Researcher: The target is a heme peroxidase from Micrococcaceae.

Target sequence: MSATISDLDRLLVAIAAIPTPWKEWPGGYPGRLDLALVDAVMSIRFRYGRERKDGSWTGARGAVLRYQAYSDHVAPAEKMKNLANQDPIALERILNRQKVHSGKTKACAIVEAAQRFLAIDVTEPAHLRPDDAEHRAQYTGVSGLGPVTWEYFTMLLSHDGVKADTWIRRFVERSVQRNVSSDEAGALIKEAANKLDVRETKLDYAVWNYASTTRLETMPKLS

Starting minibinder sequence: MSFKEEFLLRQARIMAQYMDYGSPGAIALRSLLAEYAEISSDDDDALDAIFDDLDDALYEYGDE

Modeller: Every structure and binding effect discussed here is computed, and none is measured.

Researcher: How does G62→S rate as an edit to the binder?

Modeller: Harmful to predicted binding. The binder's G62 lies in a loop, just brushing target P147 and V148, and with serine the complex cannot be placed reliably. The loop may need glycine's flexibility or small size. The starting sequence remains the working design.

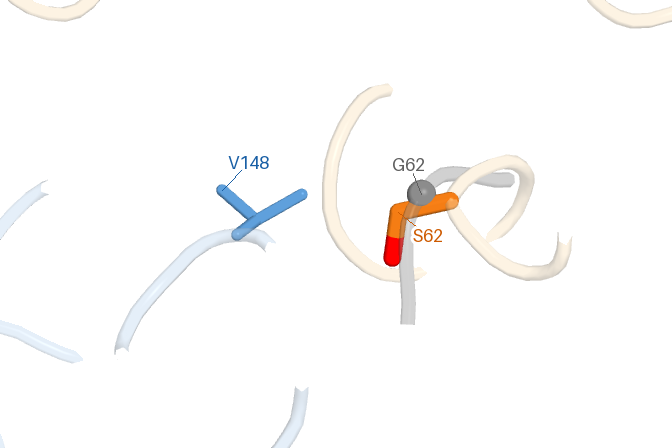
G62→S is overlaid on the earlier pose near target V148, with the old residue gray, the new one orange and the target's residues blue. The close-ups each come from a single predicted structure, whose polar contacts are dashed; only those that persist from model to model count as bonds in the text.

Researcher: Is the D55→T mutant an upgrade or a downgrade?

Modeller: A large predicted downgrade, so it is dropped. D55, in the binder's third helix, hydrogen-bonds to the backbone of target R45, and the mutant has no dependable pose. Threonine is neutral and branches near the backbone, so it probably cannot reproduce the carboxylate's bond.

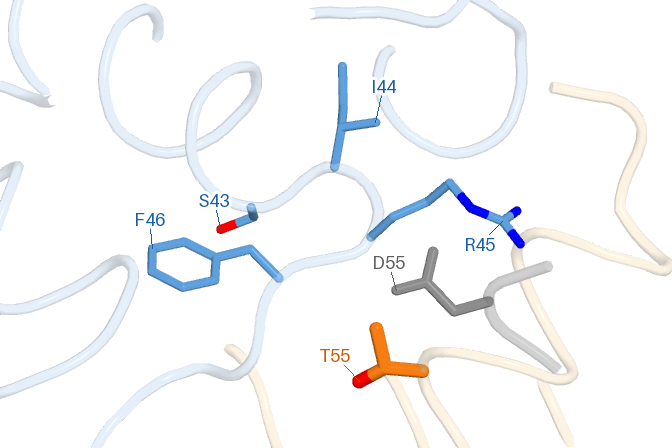
D55→T is shown with target S43, I44, R45 and F46.

Researcher: What happens when the binder carries D63→S?

Modeller: Binding is predicted to stay about level. The loop aspartate rests against target G146 and V148 and hydrogen-bonds to the V148 backbone. Serine only grazes target P147, in a shifted pose, which suggests those contacts are dispensable. The working design keeps D63.

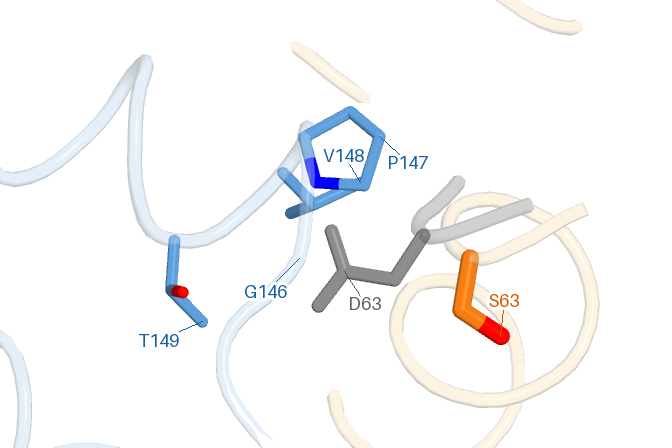
D63→S is shown with target G146, P147, V148 and T149.

Researcher: Relative to the working design, would F3→D raise or lower binding?

Modeller: It is expected to lower it sharply, so F3 stays. This ring in the binder's first helix nestles among target W25, P26, Y152, M155 and L156. With aspartate, no convincing complex emerges, probably because a small charged group leaves this hydrophobic patch uncovered and is costly to bury.

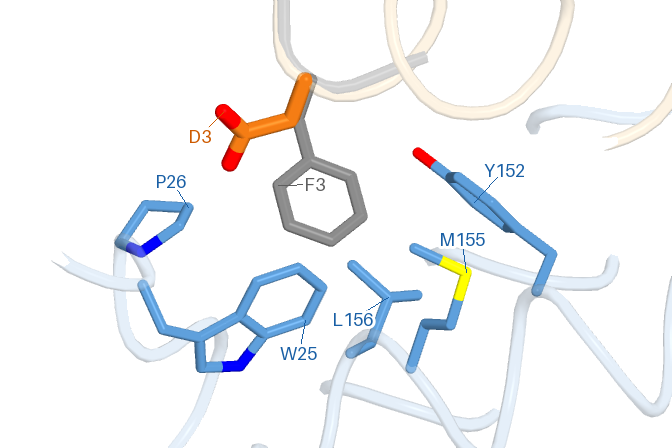
F3→D is overlaid on the earlier pose among target W25, P26, Y152, M155 and L156.

Researcher: Would Q11→I hurt the binder's grip?

Modeller: Yes, it is predicted to weaken it, and the edit is left out. Q11, in the first helix, has only glancing contact with target V148 and E151, yet the mutant's placement is uncertain. Such light contacts do not explain the loss.

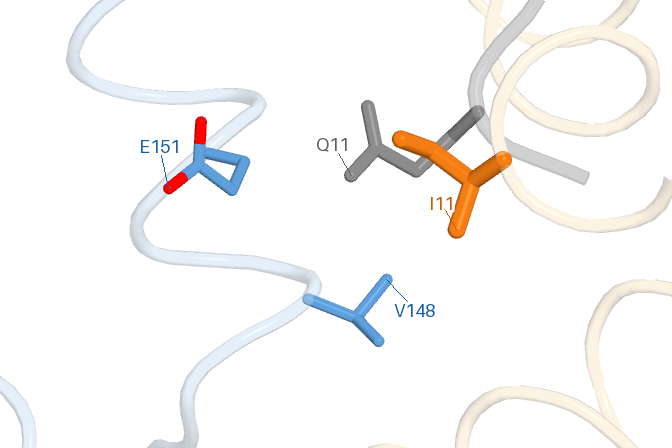
Q11→I is shown with target V148 and E151.

Researcher: How would you rate F7→D?

Modeller: Very harmful, by the predictions, so F7 is retained. It sits a turn along the binder's helix from F3, against target V148, E151, Y152 and M155. The mutant finds no reliable pose. Aspartate removes a broad nonpolar surface and may also be repelled by target E151.

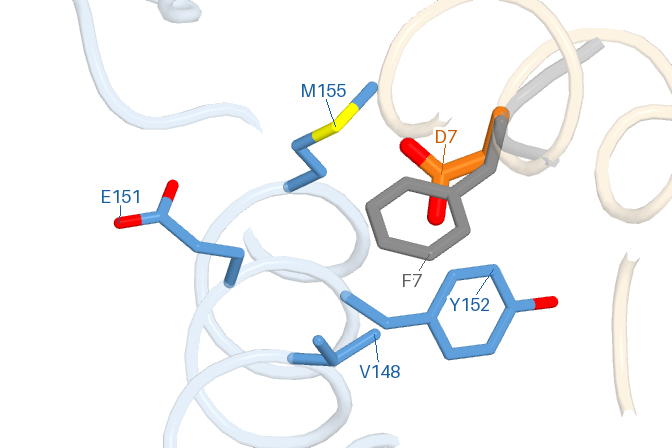
F7→D is overlaid on the earlier pose beside target V148, E151, Y152 and M155.

Researcher: Is K4→Y an upgrade or a downgrade?

Modeller: A large upgrade in predicted binding, and this mutant becomes the working design. The first-helix lysine hydrogen-bonds to the backbones of target S43 and F46 and leans on S43 and Y48. Tyrosine gives up those bonds and fits against target S43, I44, T149 and Y152. Its ring plausibly extends the aromatic surface formed by binder F3 and F7.

The pose also shifts. Binder F3 gains contact with target Y205, binder Q11 with target V148, and binder D52 with target R45. Meanwhile the binder's R10, Y59 and D63 lose their packing against target M155, R45 and V148, respectively. Some of the benefit may come from this reseating.

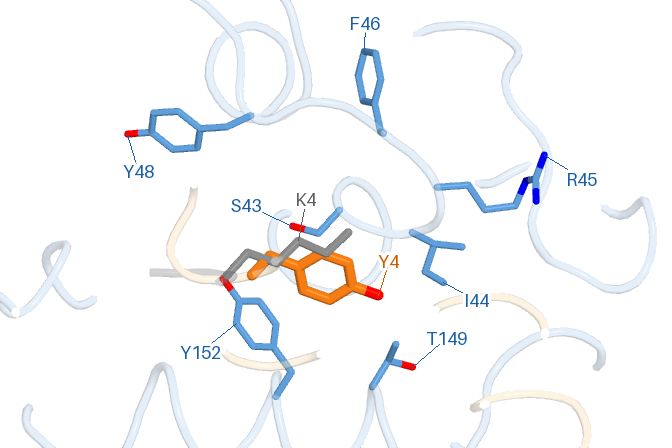
K4→Y is shown with target S43, I44, F46, Y48, T149 and Y152.

Researcher: What happens with E38→A and E60→K together?

Modeller: Predicted binding improves, and both edits join the working design. Position 38 is in the binder's second helix and position 60 in its third. Neither has a lasting target contact before or after, so contacts do not explain the gain. The binder's reduced negative charge might matter, but neither edit can be credited alone.

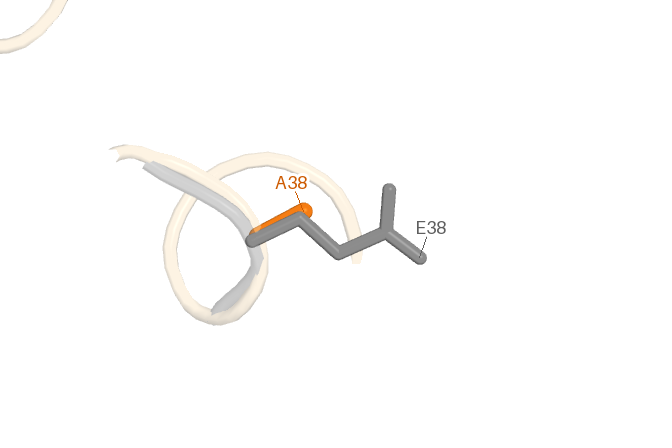
E38→A is shown with the old binder overlaid on the new pose and no target residue near enough to draw.

Researcher: Would F3→W raise or lower binding?

Modeller: Neither; modelled binding is about unchanged, and F3 stays. Tryptophan keeps the contacts with target W25, P26 and Y205 but loses those with Y152 and M155. The site seems to tolerate another aromatic ring, whose larger face may offset what is lost.

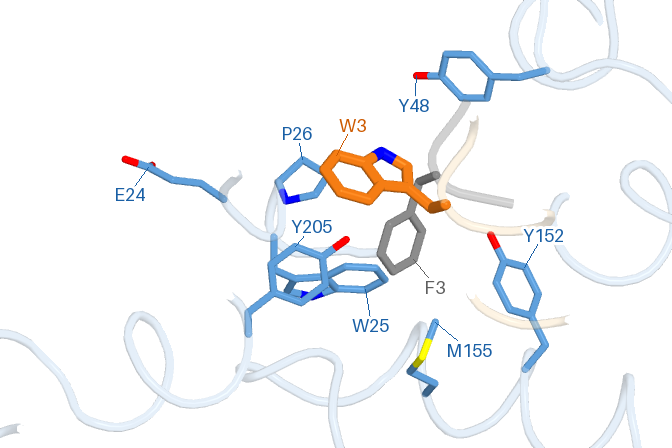
F3→W is shown with target W25, P26, Y152, M155 and Y205.

Researcher: Would F3→I with F7→I hurt the grip?

Modeller: Yes, the predicted grip is much weaker, and neither is kept. Binder I3 still meets target P26, Y152 and M155 but loses W25 and Y205. Binder I7 holds only target Y152, losing V148, E151 and M155. Elsewhere, binder Y4 reaches target V148 and binder Q11 hydrogen-bonds to target E151, while binder D63 leaves target P147. Hydrophobicity alone seems insufficient without the rings' reach and flat shape, though the two edits' effects cannot be separated.

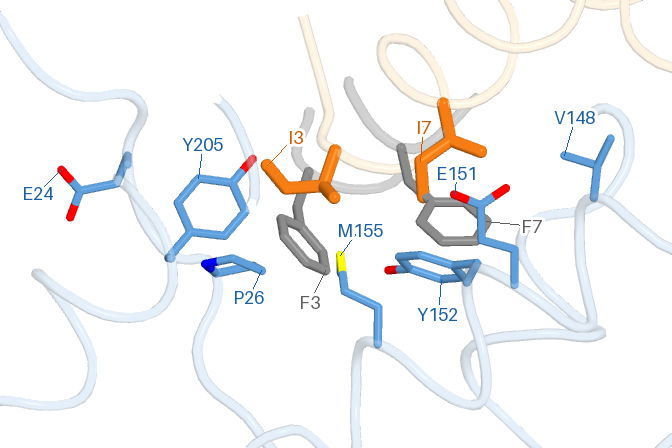
F3→I and F7→I are shown with target P26, V148, E151, Y152, M155 and Y205.

Researcher: How does R13→N rate?

Modeller: Beneficial to predicted binding, so it enters the working design. The first-helix arginine only skims target W167, S212 and T213, whereas asparagine settles against target L216. A shorter, neutral side chain may fit this edge of the site more easily than a long, charged one.

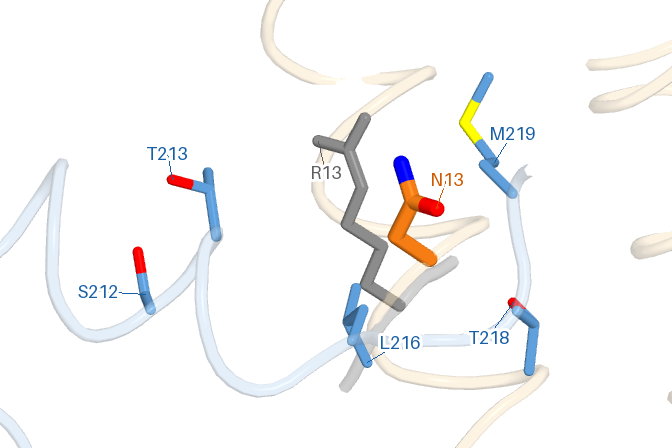
R13→N is shown with target S212, T213, L216, T218 and M219.

Researcher: Is the mutant with F7→Q and Q17→V an upgrade or a downgrade?

Modeller: A steep predicted downgrade, and both are discarded. In the working design, F7 lies against target V148, E151, Y152 and M155. Q17, farther along the same helix, touches target L216 and hydrogen-bonds to its backbone. The mutant yields no trustworthy pose. Glutamine lacks the ring and valine's side chain cannot hydrogen-bond, so either edit or both could be responsible.

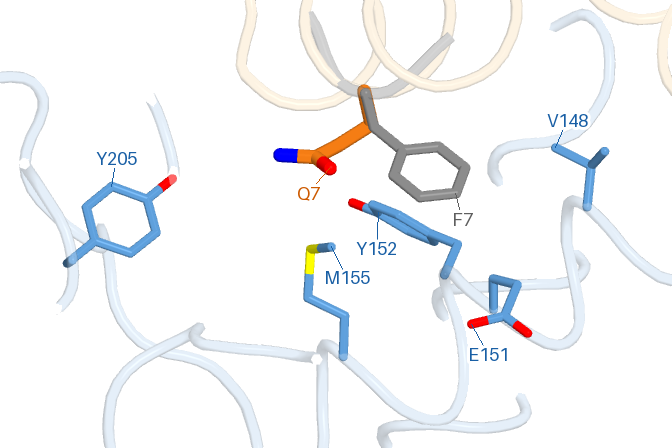
F7→Q is overlaid on the earlier pose near target V148, E151, Y152, M155 and Y205.

Researcher: What happens with F7→V alone?

Modeller: Binding is expected to deteriorate, so F7 remains. Valine reaches target Y152 and M155 but no longer V148 or E151. The pose shifts: binder E6 gains hydrogen bonds to target Y205 and N209, binder L8 meets target V148, and binder D55 loses target I44. The new contacts apparently do not make up for the missing ring.

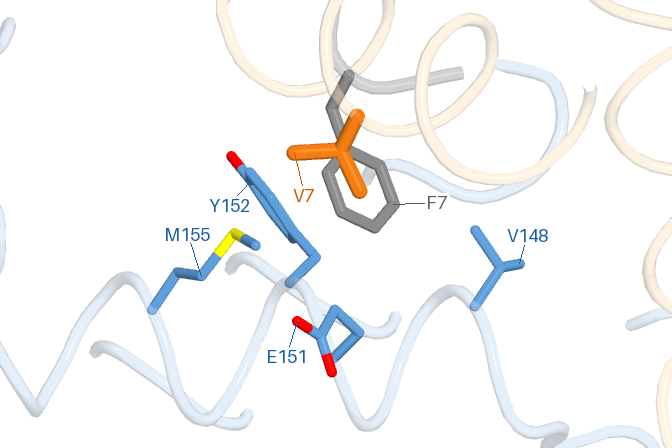
F7→V is shown with target V148, E151, Y152 and M155.

Researcher: Would Y4→W with R10→E raise or lower binding?

Modeller: Lower it greatly, according to the predictions, so the working design stands. Binder W4 keeps target S43, T149 and Y152 and adds a hydrogen bond to the S43 backbone, but loses I44. In the same binder helix, R10 lies along target W208 and T213, whereas glutamate makes no persistent contact. Packing is also lost between binder Q17 and target L216, and between binder D55 and target I44 and R45. The bulkier ring, the charge reversal or both may loosen the wider interface.

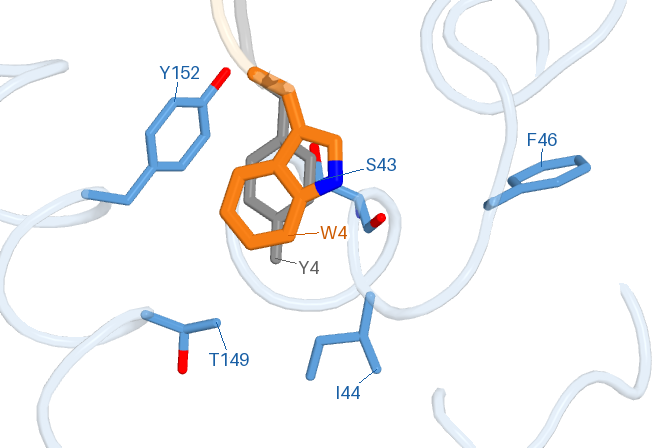
Y4→W is shown with target S43, I44, F46, T149 and Y152.

Researcher: Would D55→V hurt the grip?

Modeller: Yes, it is predicted to weaken it severely, and D55 is kept. In the working design this aspartate tucks against target I44, R45 and H101, hydrogen-bonding to H101 and the R45 backbone. With valine, the binder has no well-defined placement. A nonpolar side chain cannot supply those bonds, which probably accounts for the loss.

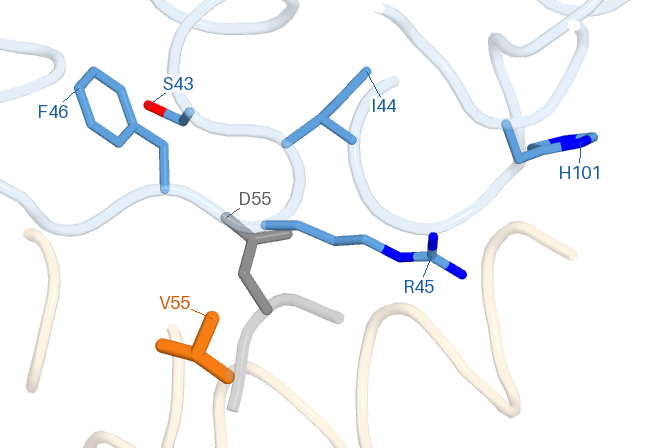
D55→V is shown with target S43, I44, R45, F46 and H101.

Researcher: Which design is best overall?

Modeller: The one carrying K4→Y, R13→N, E38→A and E60→K. Its predicted binding is far better than the starting design's, and its interface is modelled with confidence.

Final sequence: MSFYEEFLLRQANIMAQYMDYGSPGAIALRSLLAEYAAISSDDDDALDAIFDDLDDALYKYGDE

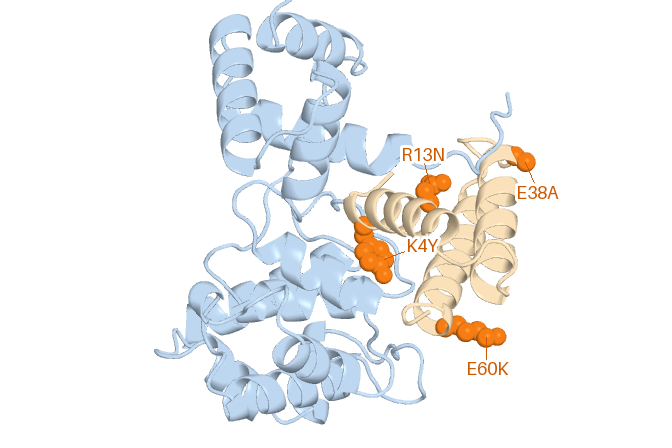
The whole final complex is shown with the target pale blue, the binder pale orange and the side chains that differ from the start as orange spheres.

Researcher: What does this target want from a binder?

Modeller: The predictions favor an aromatic cluster on the binder's first helix, with F3, Y4 and F7 gathered around target Y152 and reaching W25, P26, I44, V148 and M155. Position 3 accepts phenylalanine or tryptophan, position 4 does far better with tyrosine than lysine, and every mutant replacing F7 fares worse. Farther along, asparagine is preferred to arginine at 13, beside target L216. Binder R10 and Q17 also make contacts, though their individual worth is unresolved.

On the third helix, the predictions favor aspartate at 55, bonded to target R45 and H101, with binder D52 and D56 forming salt bridges to that same arginine. Binder A38 and K60 are favored as a pair despite making no steady contact, and position 63 tolerates serine.

The edits to avoid, on these predictions, are aspartate at 3 or 7, small branched side chains in place of F7, and threonine or valine at 55. Q11→I and G62→S are disfavored too, so even a lightly contacting position is not necessarily free to change.